The target is a transcriptional regulator from Ferrovum.

Target sequence: MKPILLAYLRTLSVSQKDELAHACNTSIGYIRKACSKGQLLSPERCVLIEQISQGVVTRKDLRPDDWHLIWPEKKQDWSMPLTQGSTN

Starting minibinder sequence: QDEDIDELIRLLRSYIRKLRKLSETNPEVRNLYRYLLEYADSSDKDTKIVMITIARRIIERAEKNQ

The predicted pose of the binder on its target:
């Protein structure tokens, strides 16, 4: 959800915003534009933002509709196997 | 409902008090504290929910890092 990311960015200084964007291999302008347009950030950028923010912004916040498909392990583990369990 | 908004305002004011104290020893929370002071009462319900979510997470992060 872009509102959480925008609110988090408001807590950062200019230099902290630039550091976040640089760590994500992008610019703060691109991040703001993606939020404004409702564009999803790549899964890699979502993980980086979660790590850098120390959980203040999560990958679930950034990709609310498909985070469980990209990171199935974050659904609090498998409660049941998909099939007969022929895989690990 | 109006009761739901009153609960959100009460939570925001509680977090503002906590952020004030934390900002004395944690400069990283000061921007959030100033933002909440300026906008919390006047913002719409959805924005209040976002502010609460961010405030809670930043307070938890600050307390964990101490």
């Amino acid at each position: 959800m872009k509102p959480i990311l925008l609110a988090y960015l408001r807590t950062l200084s200019v230099s902290q915003k630039d550091e976040l964007a640089h760590a994500c291999n992008t610019s703060i302008g691109y991040i703001r534009k993606a939020c404004s347009k409702g564009q999803l950030l790549s899964p890699e950028r979502c993980v980086l933002i979660e790590q850098i923010s120390q959980g203040v912004v999560t990958r679930k916040d950034l990709r609310p509709d498909d985070w469980h498909l990209i990171w199935p392990e974050k659904k609090q583990d498998w409660s049941m196997p998909l099939t007969q369990g022929s895989t690990n | 409902q109006d009761e739901d908004i009153d609960e959100l305002i009460r939570l925001l004011r509680s977090y503002i008090r906590k952020l004030r104290k934390l900002s004395e020893t944690n400069p990283e929370v000061r921007n959030l504290y100033r933002y909440l002071l300026e906008y919390a009462d006047s913002s719409d319900k959805d924005t209040k929910i976002v502010m609460i979510t961010i405030a809670r997470r930043i307070i938890e992060r600050a307390e964990k890092n101490q």

Every structure and binding outcome here is a computational prediction, and none comes from an experiment.

The first design changes the binder's leucine 32 to alanine, methionine 51 to tyrosine, isoleucine 58 to leucine and asparagine 65 to glutamine. Leu32 and Ile58 touch target Thr11, Ile58 also meets target Val56, Asn65 hydrogen-bonds to target Gln54, and Met51 has no steady partner. The predicted effect is positive, and this becomes the working design. Ala32 forms a backbone hydrogen bond with Thr11, Tyr51 reaches target Ala7, Leu58 keeps Val56 and Gln65 keeps Gln54. Binder Asn31 also bonds to the backbone of target Leu12, so helix 2 may sit more snugly, though no single substitution can take the credit.

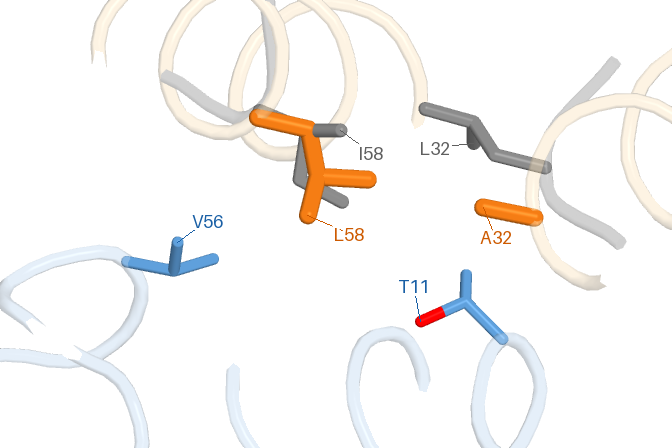
Isoleucine 58 to leucine and leucine 32 to alanine, with old side chains gray, new ones orange, and target Thr11 and Val56 blue. Only one of the repeated predictions is pictured each time, with dashes for its possible hydrogen bonds; the description keeps to bonds found in a majority of the models.

Next come aspartate 4 to glutamate, away from the interface in helix 1, and valine 50 to leucine in helix 3, where valine touches target Ile4. The pair has a positive predicted effect and is carried forward. Leu50 spans target Pro3, Ile4 and Ala7, while Glu4 finds no steady partner. The longer leucine probably covers this hydrophobic patch better.

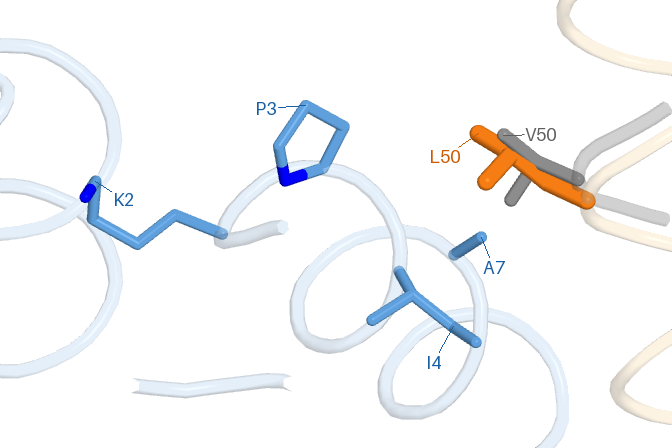
Valine 50 to leucine beside target Lys2, Pro3, Ile4 and Ala7.

Another design changes glutamate 28 to threonine, asparagine 31 to tyrosine, tyrosine 35 to valine and leucine 50 to phenylalanine. On the target, Glu28 bonds to Gln16, Asn31 bonds to the Thr11 and Leu12 backbone, Tyr35 lies against Arg10 and Thr11, and Leu50 covers the Ile4 patch. The predicted effect is strongly negative. Tyr31 makes contact without those bonds, Val35 loses Thr11 and Phe50 loses target Ala7, suggesting a poorer fit on both helices.

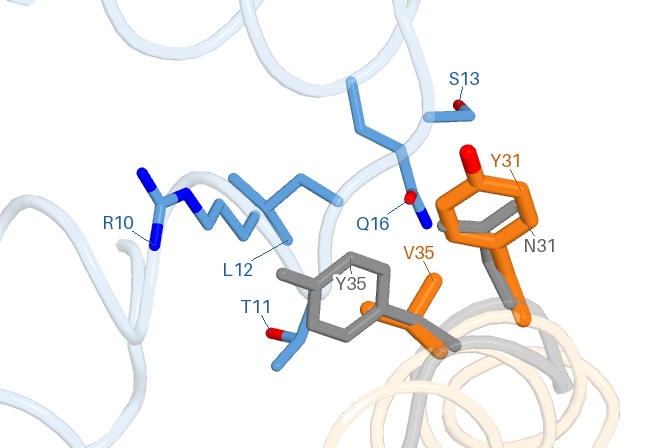
Asparagine 31 to tyrosine and tyrosine 35 to valine near target Arg10, Thr11 and Leu12.

Back on the working design, alanine 32 goes to tryptophan, isoleucine 54 to leucine, leucine 58 to phenylalanine and arginine 61 to alanine. Ala32 meets target Thr11, Ile54 covers target Ile4, Ala7 and Tyr8, Leu58 touches target Val56, and Arg61 bonds to the backbone of target Ser53. The result is a large negative predicted effect. Trp32 and Ala61 only graze the target, and binder Asn31 loses its hydrogen bonds. Tryptophan may be too bulky here, and alanine too short.

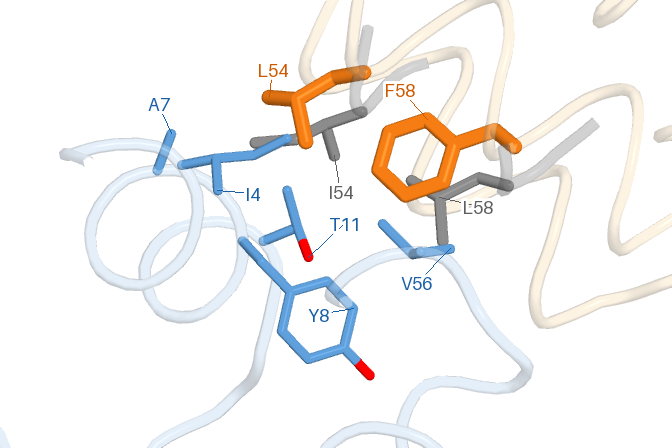
Isoleucine 54 to leucine and leucine 58 to phenylalanine against target Ile4, Ala7, Tyr8 and Val56.

Glutamate 28 to asparagine and isoleucine 54 to methionine alter the contacts with target Gln16 and the patch around target Ala7. Together their predicted effect is strongly negative. The binder shifts, Asn28 bonds to target Gln54, and binder Asn31 lets go of the target backbone. The shift may be the cost, but it cannot be pinned on either substitution.

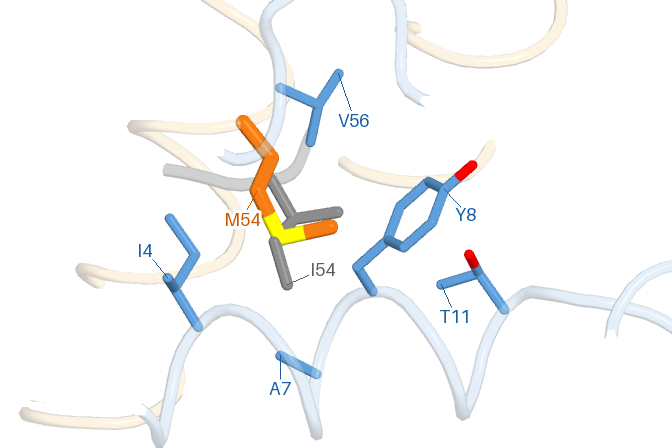
Isoleucine 54 to methionine among target Ile4, Ala7, Tyr8 and Val56.

Along helix 3, isoleucine 54 changes to phenylalanine, arginine 57 to leucine, arginine 61 to tyrosine and glutamine 65 to histidine. Ile54 sits on the hydrophobic patch, Arg57 forms a salt bridge with target Asp61, and Arg61 and Gln65 bond to target Ser53 and Gln54, respectively. The predicted effect is sharply negative, and the binder cannot be placed reliably. Losing the arginines' polar anchors is a plausible cause.

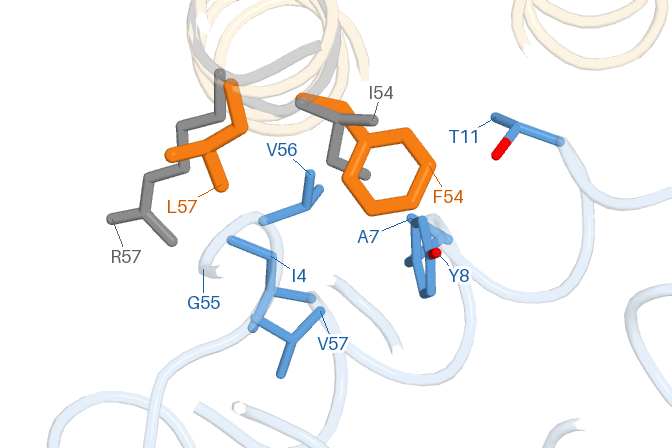
Arginine 57 to leucine and isoleucine 54 to phenylalanine, overlaid on the working design's pose near target Ile4, Tyr8 and Val56.

The next substitutions are alanine 32 to arginine, tyrosine 51 to phenylalanine, arginine 61 to isoleucine and glutamine 65 to methionine. The old residues contact target Thr11, Ala7, Ser53 and Gln54, in that order. This set has a strongly negative predicted effect. Phe51 keeps Ala7, but the bonds to Ser53 and Gln54 vanish, as do several from helix 2. Hydrophobic side chains seem poor replacements at the polar end of helix 3.

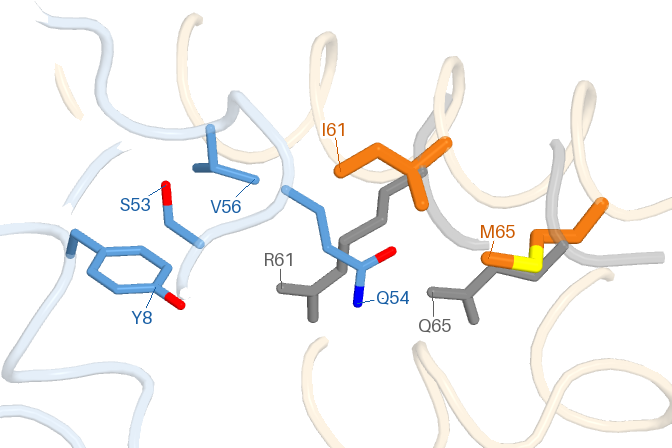
Arginine 61 to isoleucine and glutamine 65 to methionine by target Tyr8, Ser53, Gln54 and Val56.

Serine 42 to arginine comes with isoleucine 54 to methionine, leucine 58 to isoleucine and glutamine 65 to asparagine. Ser42 has no steady contact, while the others touch the target's Ala7 patch, Val56 and Gln54. The predicted effect is about neutral, and the working design stays. The replacements keep those partners. Binder Arg61 gains a bond to target Tyr8, perhaps offsetting those lost by binder Glu28 and Asn31.

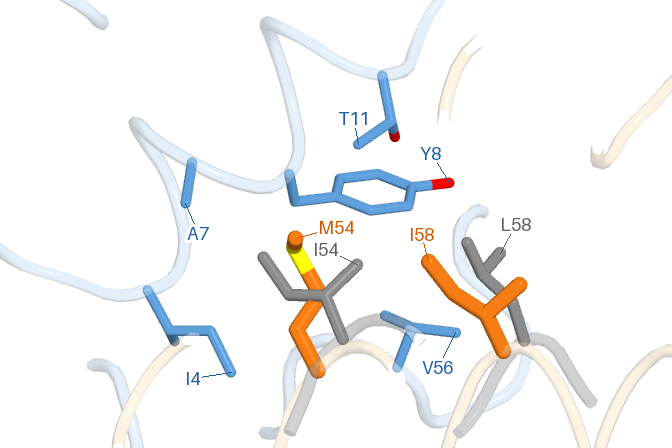
Isoleucine 54 to methionine and leucine 58 to isoleucine facing target Ala7, Tyr8, Thr11 and Val56.

Now glutamate 28 changes to aspartate, leucine 50 to valine, threonine 53 to isoleucine and arginine 57 to glutamate. Glu28 bonds to target Gln16, Leu50 and Thr53 touch target Ile4, and Arg57 pairs with target Asp61. A large negative effect is predicted, with no dependable binding arrangement. Glutamate at 57 would put like charges together, which may explain much of it.

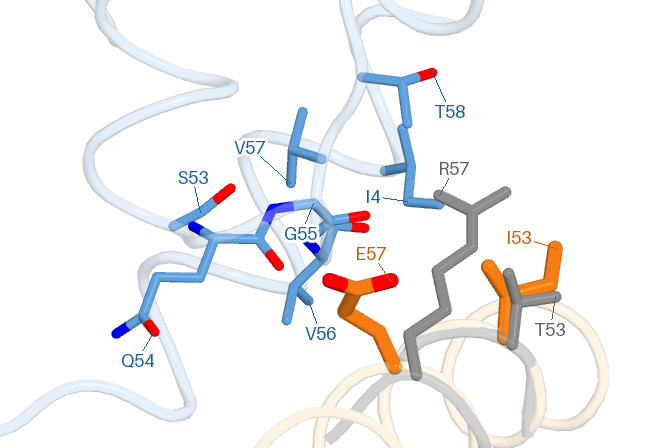
Arginine 57 to glutamate and threonine 53 to isoleucine, overlaid on the working design's pose near target Ile4 and Val56.

Another design takes alanine 32 to leucine, tyrosine 35 to phenylalanine, serine 42 to arginine and aspartate 44 to threonine. Ala32 and Tyr35 meet target Thr11, Tyr35 also meets target Arg10, and the others lack steady contacts. The predicted effect is strongly negative. Leu32 still touches Thr11, but Phe35 keeps only Arg10, and helix 2 loses hydrogen bonds. The combination may unseat that helix.

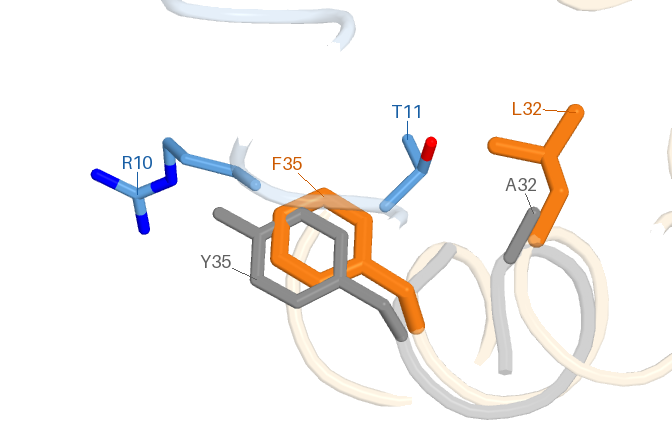
Tyrosine 35 to phenylalanine and alanine 32 to leucine beside target Arg10 and Thr11.

Asparagine 31 to leucine is joined by tyrosine 51 to tryptophan, isoleucine 54 to valine and glutamine 65 to threonine. Asn31 bonds to the target backbone, Tyr51 and Ile54 share target Ala7, and Gln65 bonds to target Gln54. Here the predicted effect is heavily negative. Trp51 reaches further, but the Leu31 side chain cannot hydrogen-bond, Val54 retains only target Ile4, and Thr65 hardly reaches Gln54. These losses probably outweigh the tryptophan's added surface.

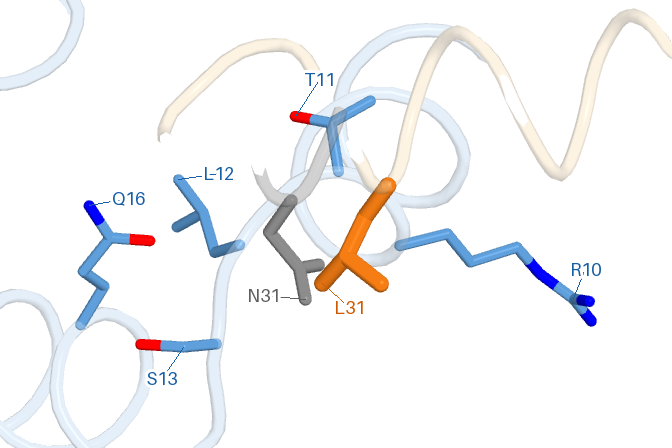
Asparagine 31 to leucine near target Thr11, Leu12 and Ser13.

Next, alanine 32 goes to leucine, serine 42 to arginine, leucine 50 to aspartate and threonine 53 to isoleucine. Ala32 touches target Thr11, Ser42 has no partner, and Leu50 and Thr53 rest on the target's Ile4 patch. The predicted effect is large and negative. Leu32 and Ile53 keep their partners, but Asp50 holds only target Pro3. A charged group likely suits this nonpolar surface poorly.

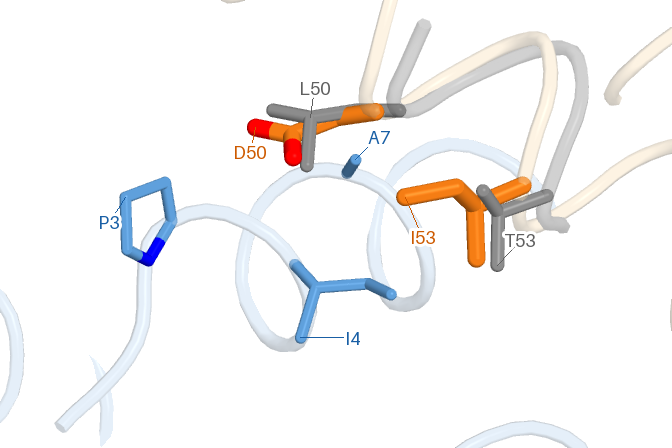
Leucine 50 to aspartate and threonine 53 to isoleucine over target Pro3, Ile4 and Ala7.

The following design changes asparagine 31 to leucine, arginine 57 to leucine, leucine 58 to tryptophan and arginine 61 to tyrosine. Leu58 touches target Val56, and the rest hydrogen-bond to the target backbone. Its predicted effect is strongly negative, and its position on the target is uncertain. Removing polar anchors from both helices may leave little to orient it.

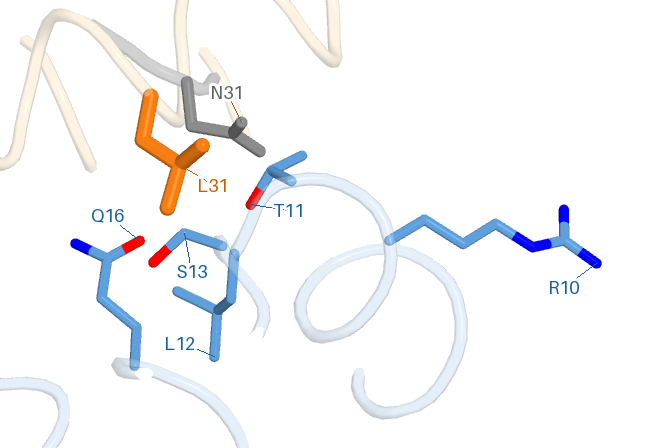
Asparagine 31 to leucine, overlaid on the working design's pose near target Thr11, Leu12 and Ser13.

Alanine 32 to isoleucine, leucine 50 to arginine, isoleucine 54 to proline and leucine 58 to lysine replace residues lying against target Thr11, Ile4, Tyr8 and Val56. The predicted effect is severely negative, and no trustworthy complex emerges. Proline probably distorts helix 3, while the new charges would face hydrophobic surface.

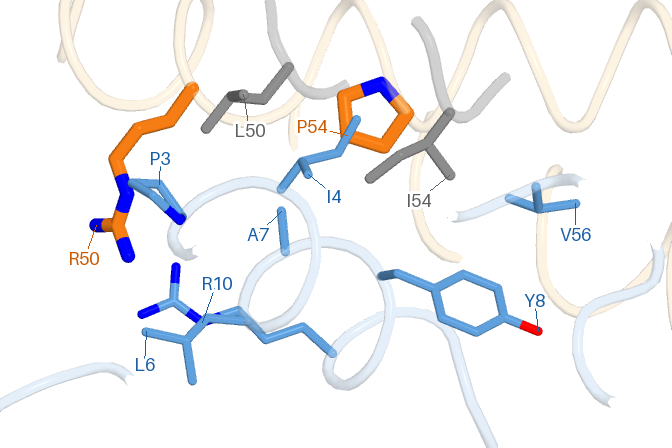
Isoleucine 54 to proline and leucine 50 to arginine, overlaid on the working design's pose near target Ile4, Ala7 and Tyr8.

In the binder's helix 1, leucine 11 changes to glutamate and isoleucine 16 to lysine, alongside alanine 32 to leucine and isoleucine 54 to methionine elsewhere. Only Ala32 and Ile54 steadily touch the target, at Thr11 and the hydrophobic patch. A strongly negative predicted effect follows. Met54 loses target Ile4, and binder Asn31 loses target Leu12. The new charges might disturb the binder's own core, though the contacts cannot show this.

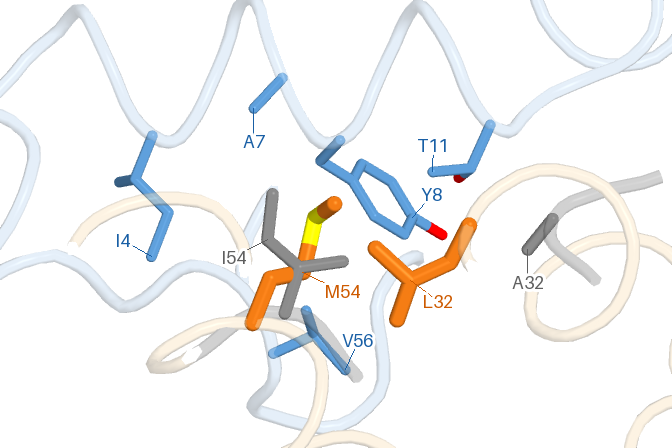
Isoleucine 54 to methionine and alanine 32 to leucine near target Ile4, Tyr8 and Thr11.

Then isoleucine 54 goes to leucine, arginine 57 to valine, leucine 58 to methionine and glutamine 65 to methionine. Their target partners include Tyr8, Asp61, Val56 and Gln54, respectively. The predicted effect is steeply negative, leaving no reliable placement to inspect. Valine cannot form the salt bridge, which is one likely contributor.

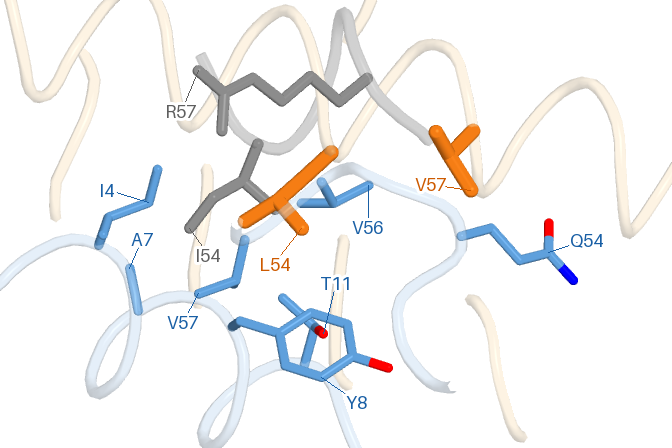
Isoleucine 54 to leucine and arginine 57 to valine near target Ile4, Tyr8 and Val56.

Another set changes asparagine 31 to phenylalanine, arginine 57 to tryptophan, leucine 58 to threonine and arginine 61 to glutamate. Asn31 and both arginines bond to the target backbone, and Leu58 rests on target Val56. The predicted effect is strongly negative, with the binding geometry unresolved. The replacements probably cannot reproduce those hydrogen bonds.

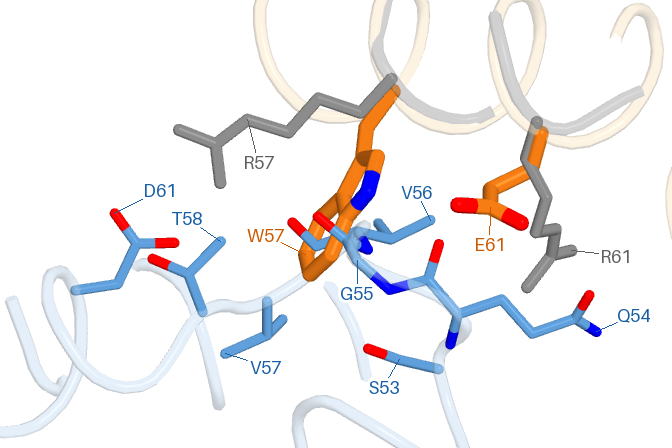
Arginine 57 to tryptophan and arginine 61 to glutamate, overlaid on the working design's pose near target Ser53, Val56 and Asp61.

Arginine 57 to histidine is paired with leucine 58 to isoleucine. Both old residues touch target Val56, and Arg57 also bridges to target Asp61. The pair's predicted effect is strongly negative. The binder moves, and His57 hydrogen-bonds to Asp61 but loses the salt bridge and Val56. Since Ile58 appeared in the neutral design, the shorter, mostly uncharged histidine is the likelier cause.

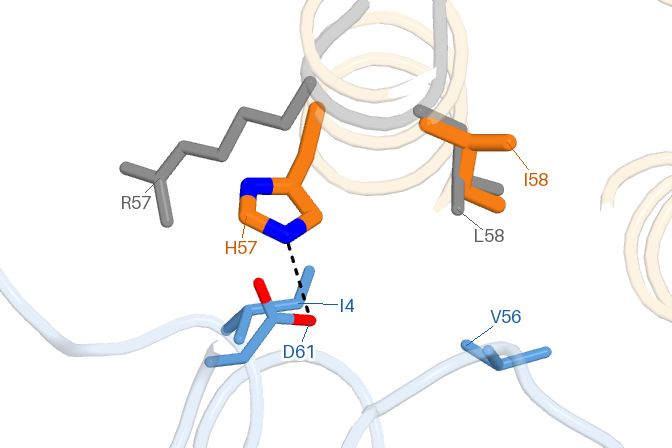
Arginine 57 to histidine and leucine 58 to isoleucine near target Ile4, Val56 and Asp61, with the old binder overlaid on the new pose.

Proline 27 to glutamine comes with glutamate 28 to asparagine, alanine 32 to leucine and threonine 47 to aspartate. Pro27 and Thr47 have no steady contacts, while Glu28 bonds to target Gln16 and Ala32 to target Thr11. The predicted effect is positive, and all four are kept. Asp47 forms a salt bridge with target Lys2, Asn28 bonds to Gln16 and the Thr11 backbone, Leu32 rests on Thr11, and Gln27 only brushes the target. Binder Arg61 gains a bond to target Tyr8, though binder Asn31 loses target Leu12. The new polar links plausibly drive the gain, but Asn28 and Leu32 also appeared in much poorer designs, so context seems to matter.

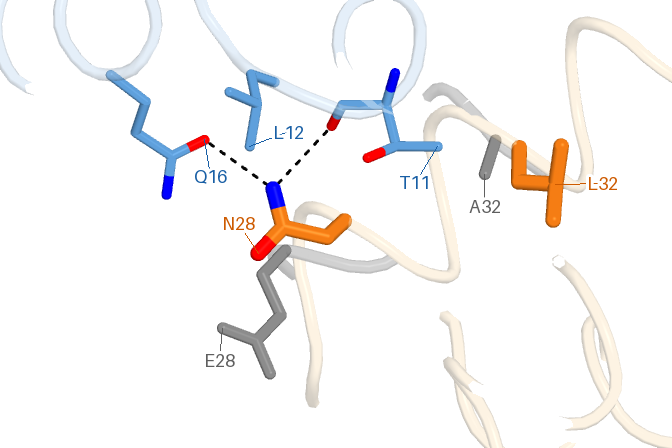
Glutamate 28 to asparagine and alanine 32 to leucine near target Thr11, Leu12 and Gln16, with the old binder overlaid on the new pose.

This is the best design overall, with a strongly positive predicted effect relative to the start and a confidently modelled interface.

Final sequence: QDEEIDELIRLLRSYIRKLRKLSETNQNVRNLYRYLLEYADSSDKDDKILYITIARRLIERAEKQQ

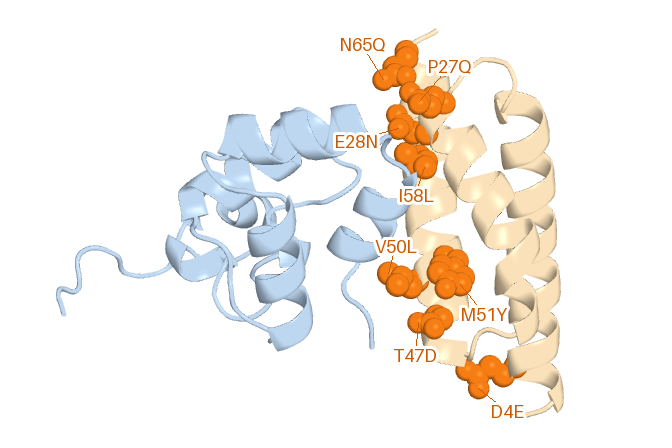
The whole final complex, with the target pale blue, the binder pale orange and side chains that differ from the start as orange spheres.

Against this target, the predictions favor a hydrophobic center with polar anchors around it. On helix 3, medium-sized nonpolar side chains, namely Leu50, Ile54 and Leu58, cover target Ile4, Ala7, Tyr8 and Val56. Beside them, binder Arg57 offers the length and charge to engage target Asp61 and the Val56 backbone, while binder Arg61 bonds to target Ser53 and Tyr8. An acidic residue at binder position 47 can pair with target Lys2. On helix 2, the favored design uses the small amides Asn28 and Asn31 to bond to the backbone of target Thr11, alanine or leucine at 32 against that same residue, and Tyr35 against target Arg10.

Because substitutions came in groups, lessons about single positions remain inferences. Still, every design that replaces binder Asn31, Tyr35, Arg57 or Arg61 is predicted to fare far worse. The predictions also argue against charges at 50 or 58, proline within helix 3, and very large side chains at 32.